The target is a tetratricopeptide repeat-containing protein from Bacillaceae, possibly a single domain of it.

Target sequence: MGLMQWLKGGKQEEEKPAYPEINMEKKEQEIKDLRHSLESDTEPDTRVEKLNQLGAVLFQTGKVSEAIEIWEESVGFYEKPGYPHGKLMEAYTKKQTDAWKTGDDEASEYYAAKIDGLMKTNKDSIRYNN

Starting minibinder: SEEEEDSKQFLINAIFYLASRYIRRNGSIEDFDELMEFYERLKEGASLEELRRLFIYFLDLAEEEERRRRR

Co-folded model of the target and the binder:
Amino acid sequence: MGLMQWLKGGKQEEEKPAYPEINMEKKEQEIKDLRHSLESDTEPDTRVEKLNQLGAVLFQTGKVSEAIEIWEESVGFYEKPGYPHGKLMEAYTKKQTDAWKTGDDEASEYYAAKIDGLMKTNKDSIRYNN
Amino acid sequence: SEEEEDSKQFLINAIFYLASRYIRRNGSIEDFDELMEFYERLKEGASLEELRRLFIYFLDLAEEEERRRRR
């Protein structure tokens, strides 16, 4: 009830700019190049940057499960929430919502648990860091 | 800054999750379409302060709902 009023109160704008088309061939080549580079890159800072980039391109091209795997490795290098944590929330939420809409309860519960776990590790930080 | 944008992204997705869970339990598929539009608007313009306030609001709502369901 209050949630719906909140949502409707923000609804007002229809103008959207045209979006440029994504060049899938360039994105697929970028994925291949990043995966190849990662095969030998063990330096944490450069590896994290490449993992974050790879996850982003995978996500942009619809390969959400692959993006999740990549970003899950990236978060292992972080001492506190950063770029991949927000992206994982977005990716898990997309997977959970799609599973819920199609009646795949097992997948829905799996991704809900991933989201809950990610939220719990950061809940106190969000509330107390204003 | 990059750190601020990362925090915004995390909060936006957390808010979306809590609201979508609430709709799955208490609403309809039509409410979900409106939630998706709200999500896009949050990504476009919400400040970090607004997002923190919204997150705490939805988190408290979800915790109260869980206590109600357990009792």

Every structure and binding outcome here was predicted from computer models of the complex, not measured.

## Step 1: E34M + Y39A

E34M + Y39A ranked about level with the starting design, which remained the current lead. Binder E34, in helix 2, had rested against target K8, while Y39 only grazed target E90. Neither replacement made a steady contact, suggesting that the original side chains contributed little.

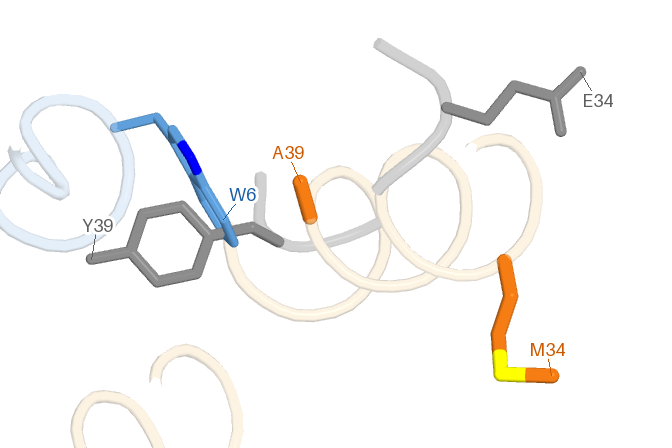
E34M + Y39A near target W6, with the old binder overlaid on the new pose; old side chains are gray, new ones orange and target residues blue. In every panel, a dashed line is a polar contact in that particular model; the discussion ignores those that don't recur across predictions.

## Step 2: R24I + L59K

The ranking hardly moved with R24I + L59K. In binder helix 1, I24 kept arginine's packing against target W100 but could not replace its hydrogen bond to Q96. In helix 3, K59 lost leucine's contacts with target K123 and R127, perhaps through charge repulsion. The lost contacts seemed dispensable, or were offset by new packing from binder I56 and Y57.

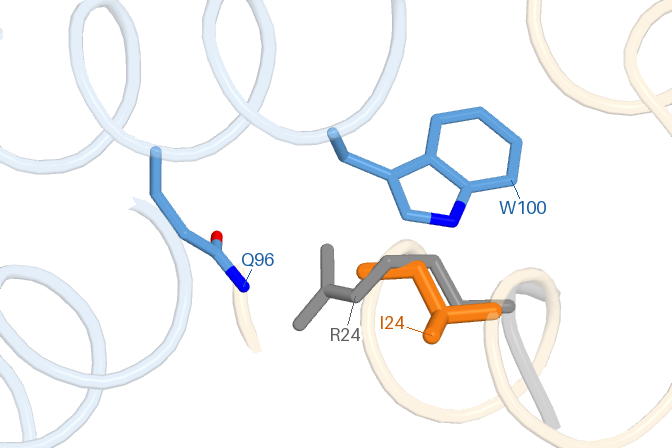
R24I with target Q96 and W100.

## Step 3: L35V + E63Q

L35V + E63Q also ranked alongside the current lead. Binder position 35 only brushed target L7 with either side chain. Neutralizing binder E63 removed its salt bridge to target R127, a loss perhaps cushioned by binder D60, which paired with the same arginine.

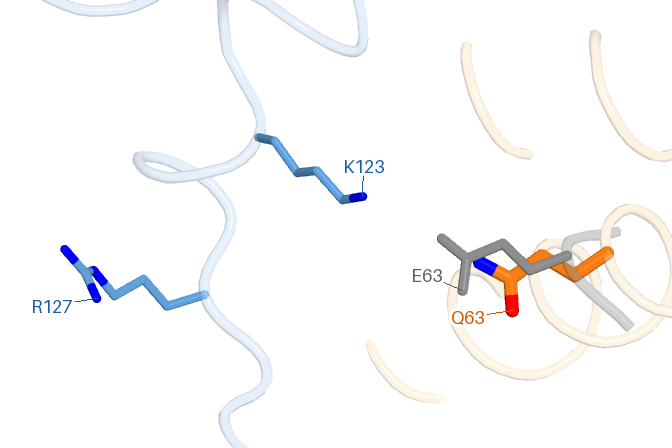
E63Q with target K123 and R127.

## Step 4: Y17L + R52L

Y17L + R52L ranked lower, and no reliable binding pose emerged. Binder Y17, in helix 1, had lain against target I115 and M119 and hydrogen-bonded to D116, whereas R52 scarcely reached target N129. Leucine lacks both the ring and the hydroxyl, making Y17L the likelier cause, though it was not tested alone.

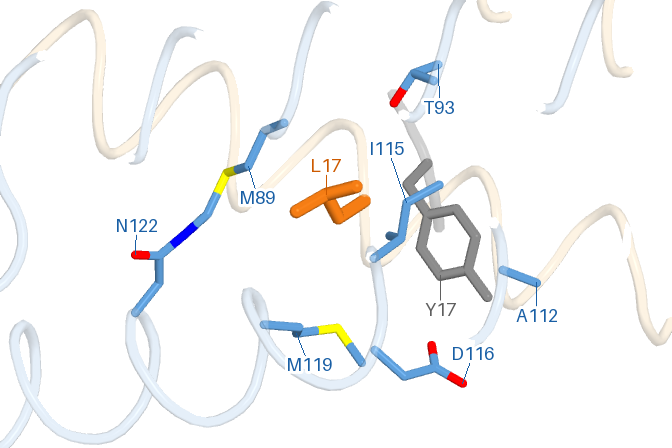
Y17L with target residues including I115, D116 and M119.

## Step 5: F10H + L35M

With F10H + L35M, the design ranked lower and its placement became uncertain. Binder F10, in helix 1, had nestled among target H85, G86, M89, L118, N122 and I126. A smaller, more polar histidine probably suited this partly hydrophobic pocket poorly. Binder L35 was peripheral and had already tolerated valine.

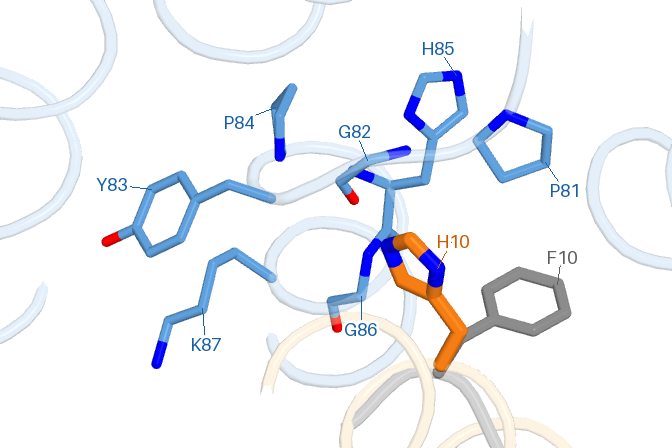
F10H overlaid on the earlier pose, near target residues including Y83, H85 and G86.

## Step 6: E34D + F55M

E34D + F55M left the ranking essentially unchanged. The shorter binder D34 touched target L7 instead of K8. In helix 3, M55 kept phenylalanine's contact with target I126 but lost M119, so a flexible hydrophobic side chain appeared adequate there.

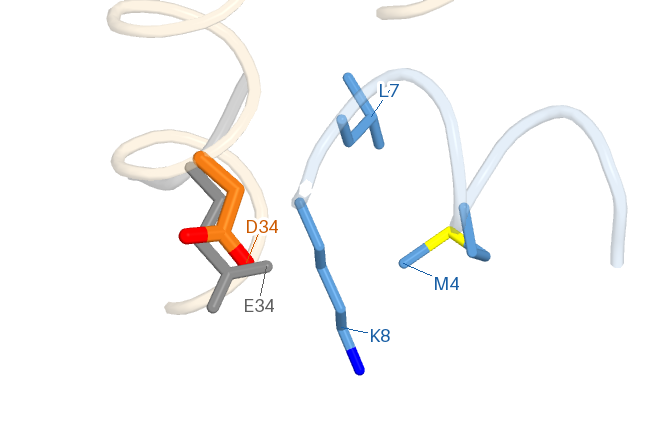
E34D with target M4, L7 and K8.

## Step 7: E3L + F38N

E3L + F38N ranked neither clearly higher nor lower. Binder position 3 had no lasting contact before or after. In helix 2, F38 had packed against target W6 and L7; asparagine kept the W6 contact and hydrogen-bonded to the L7 backbone, possibly compensating for the missing ring.

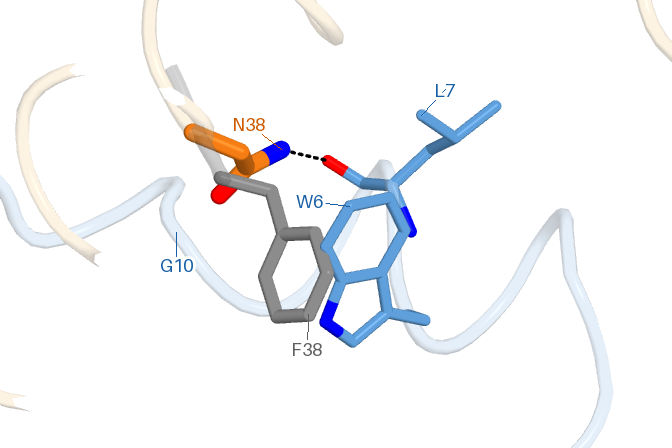
F38N with target W6, L7 and G10.

## Step 8: R24T + L54V

R24T + L54V ranked below the current lead and gave no dependable pose. Binder R24 had engaged target Q96 and W100, and L54 had touched target W6. Both replacements are shorter and branch close to the backbone, which can cost reach and helix stability. Since step 2 had tolerated losing the Q96 hydrogen bond, that alone was an unlikely explanation.

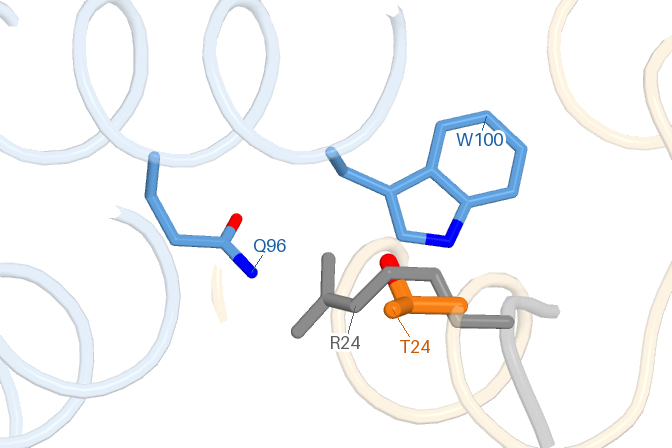
R24T with target Q96 and W100.

## Step 9: D6Y + E34Q

D6Y + E34Q made no appreciable difference to the ranking. Binder Y6, early in helix 1, still touched target G82 but lost aspartate's packing and backbone hydrogen bond with Y83. Binder Q34 left target K8 and only skimmed L7. Neither original acid looked essential.

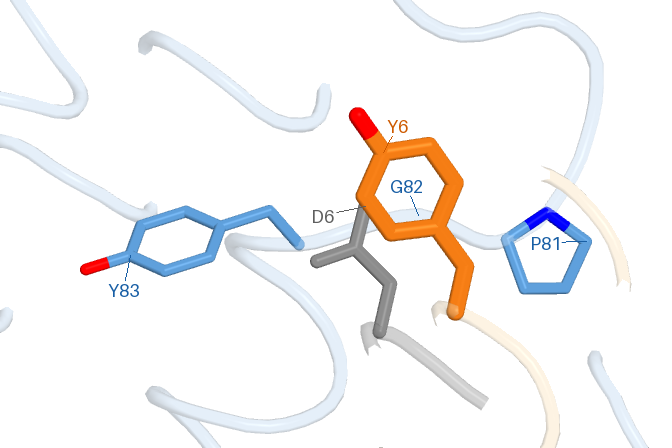
D6Y with target P81, G82 and Y83.

## Step 10: F10M + F32Q

F10M + F32Q ranked lower, with no trustworthy pose. The mutations removed two binder rings: F10 from the pocket around target M89, and F32, in helix 2, from target T97, W100 and K101. Flexible side chains may have filled these surfaces less well, but the two effects could not be separated.

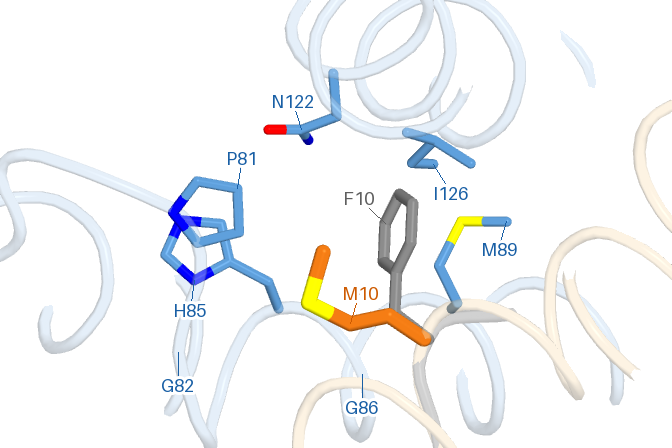
F10M overlaid on the earlier pose, with target residues including M89, N122 and I126.

## Step 11: F32Y + E34R

F32Y + E34R ranked higher and became the current lead. Binder Y32 lost the target W100 contact but kept T97 and K101, adding a hydrogen bond to T97. Binder R34 packed against target L7 instead of K8.

Either mutation could have helped, although methionine, aspartate and glutamine at 34 had accompanied no gain. A salt bridge also formed between binder R21 and target D116, but it had appeared in steps 1 and 9 without raising the rank.

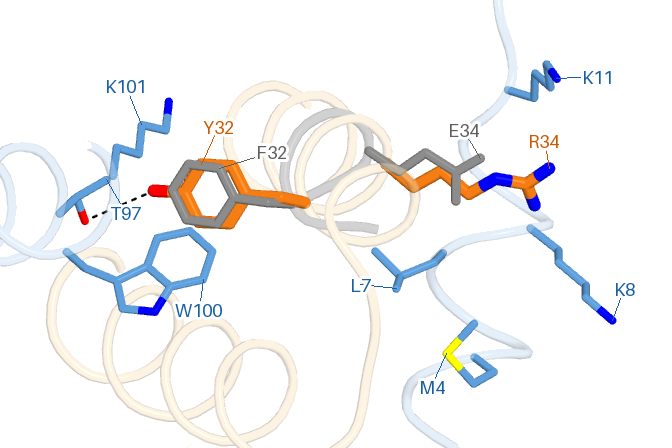
F32Y + E34R with target residues including L7, K8, T97, W100 and K101.

## Step 12: F10Y + Y17F

The design ranked lower after F10Y + Y17F. Binder Y10 hydrogen-bonded to the backbone of target L118, but of phenylalanine's packing it retained only M89 and I126. Binder F17 stayed against target A112 and I115 and lost M119. The pocket may have had little room for a hydroxyl, while position 17 may have missed one.

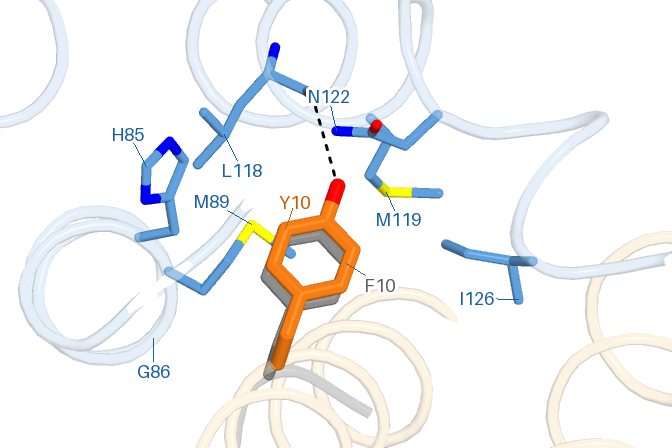
F10Y with target residues including M89, L118, M119 and I126.

## Step 13: Y17N + I23A

Y17N + I23A also ranked beneath the current lead. Binder N17 hydrogen-bonded to target T93 and still touched I115, but gave up A112 and M119. Binder position 23 made no steady contact in either design, which pointed toward lost aromatic packing as the cost, although binder R24's hydrogen bond to target Q96 disappeared too.

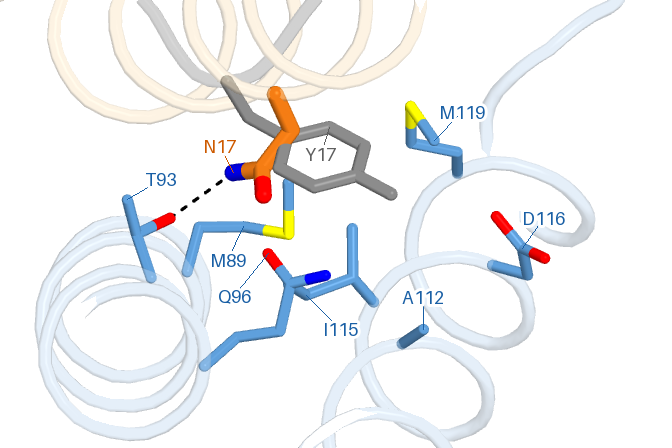
Y17N with target residues including T93, A112, I115 and M119.

## Step 14: R24K + S28L

R24K + S28L ranked far higher and took over as the current lead. Binder K24 lost arginine's contacts with target Q96 and W100, and position 28, in the following loop, made no stable contact as serine or leucine.

The binder shifted, however. Its N13 gained a hydrogen bond to target T93, F16 reached target T97, and Y17 regained its hydrogen bond to target D116. Better seating of helix 1 may explain the gain, but the contacts did not reveal which mutation caused it.

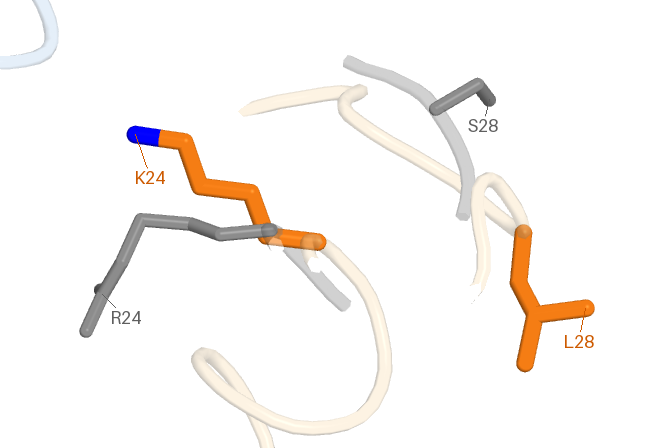
R24K + S28L, with the old binder overlaid on the new pose and no target residue close enough to draw.

## Step 15: Q9D + I56D

Q9D + I56D ranked higher again, and both mutations were carried forward. In binder helix 1, D9 stayed against target G86 and traded a hydrogen bond to E90 for a salt bridge to K87, despite E90's nearby negative charge. In helix 3, I56 had hardly touched target R127, whereas D56 formed a salt bridge with it as binder E63 lost its own. Charge matching plausibly helped at one or both sites.

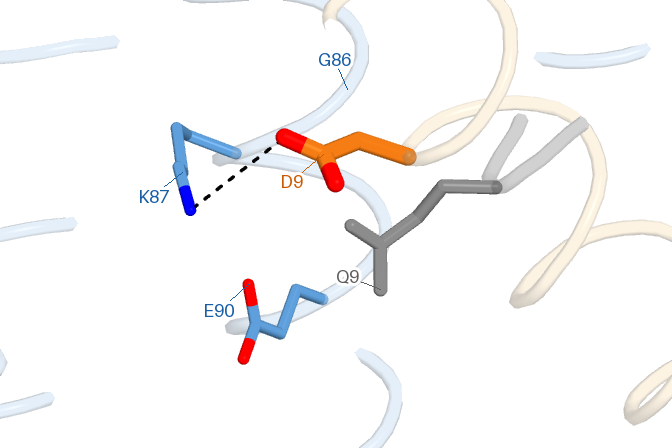
Q9D with target G86, K87 and E90.

## Step 16: Y17N + F38Y

Y17N + F38Y ranked far lower than the current lead. Binder N17 again bonded to target T93 and touched I115, but lost A112, D116 and M119. Binder F10, N13 and F16 each shed a contact too. Binder Y38 touched target W6 just as phenylalanine had, so Y17N was the stronger suspect, consistent with step 13.

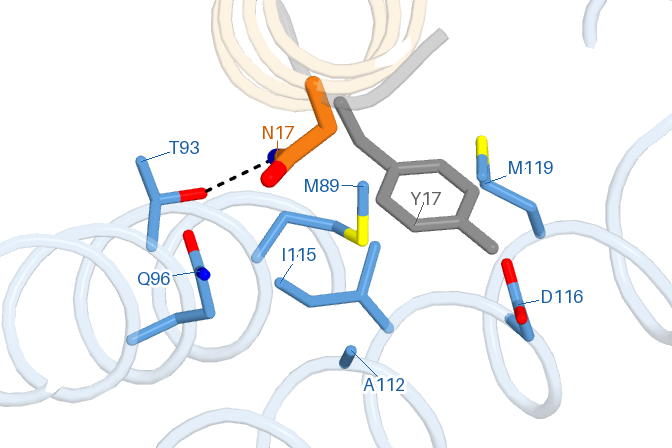
Y17N with target residues including T93, I115, D116 and M119.

## What this target wants

The best design came from step 15. It carried Q9D + R24K + S28L + F32Y + E34R + I56D and ranked far higher than the start, with a confidently predicted interface.

Final minibinder: SEEEEDSKDFLINAIFYLASRYIKRNGLIEDYDRLMEFYERLKEGASLEELRRLFDYFLDLAEEEERRRRR

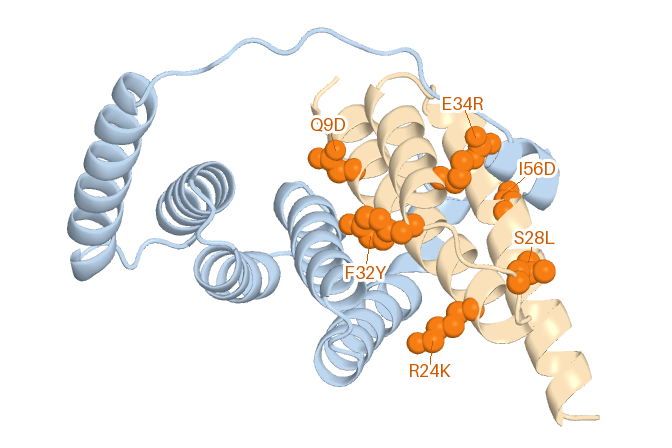
The final complex, with the target pale blue, the binder pale orange and side chains that differ from the start as orange spheres.

The predictions favored an interface built on binder helix 1, with phenylalanine at 10 in the pocket around target M89, L118 and I126, and tyrosine at 17 covering target I115 and M119 while bonding to D116. Every variant that changed either ranked lower, though always with a second mutation present.

Around these anchors, they favored tyrosine at binder 32 near target W100 and K101, together with arginine at 34, and aspartates at 9 and 56 facing target K87 and R127. Lysine at 24 with leucine at 28 brought the largest predicted gain without steady target contacts of their own. Binder positions 6, 34, 38, 55, 59 and 63 tolerated substitution.

The predictions argued against shrinking the aromatic anchors, swapping their ring types or combining R24T with L54V. A new hydrogen bond at 10 or 17 never came with a higher rank when packing was lost.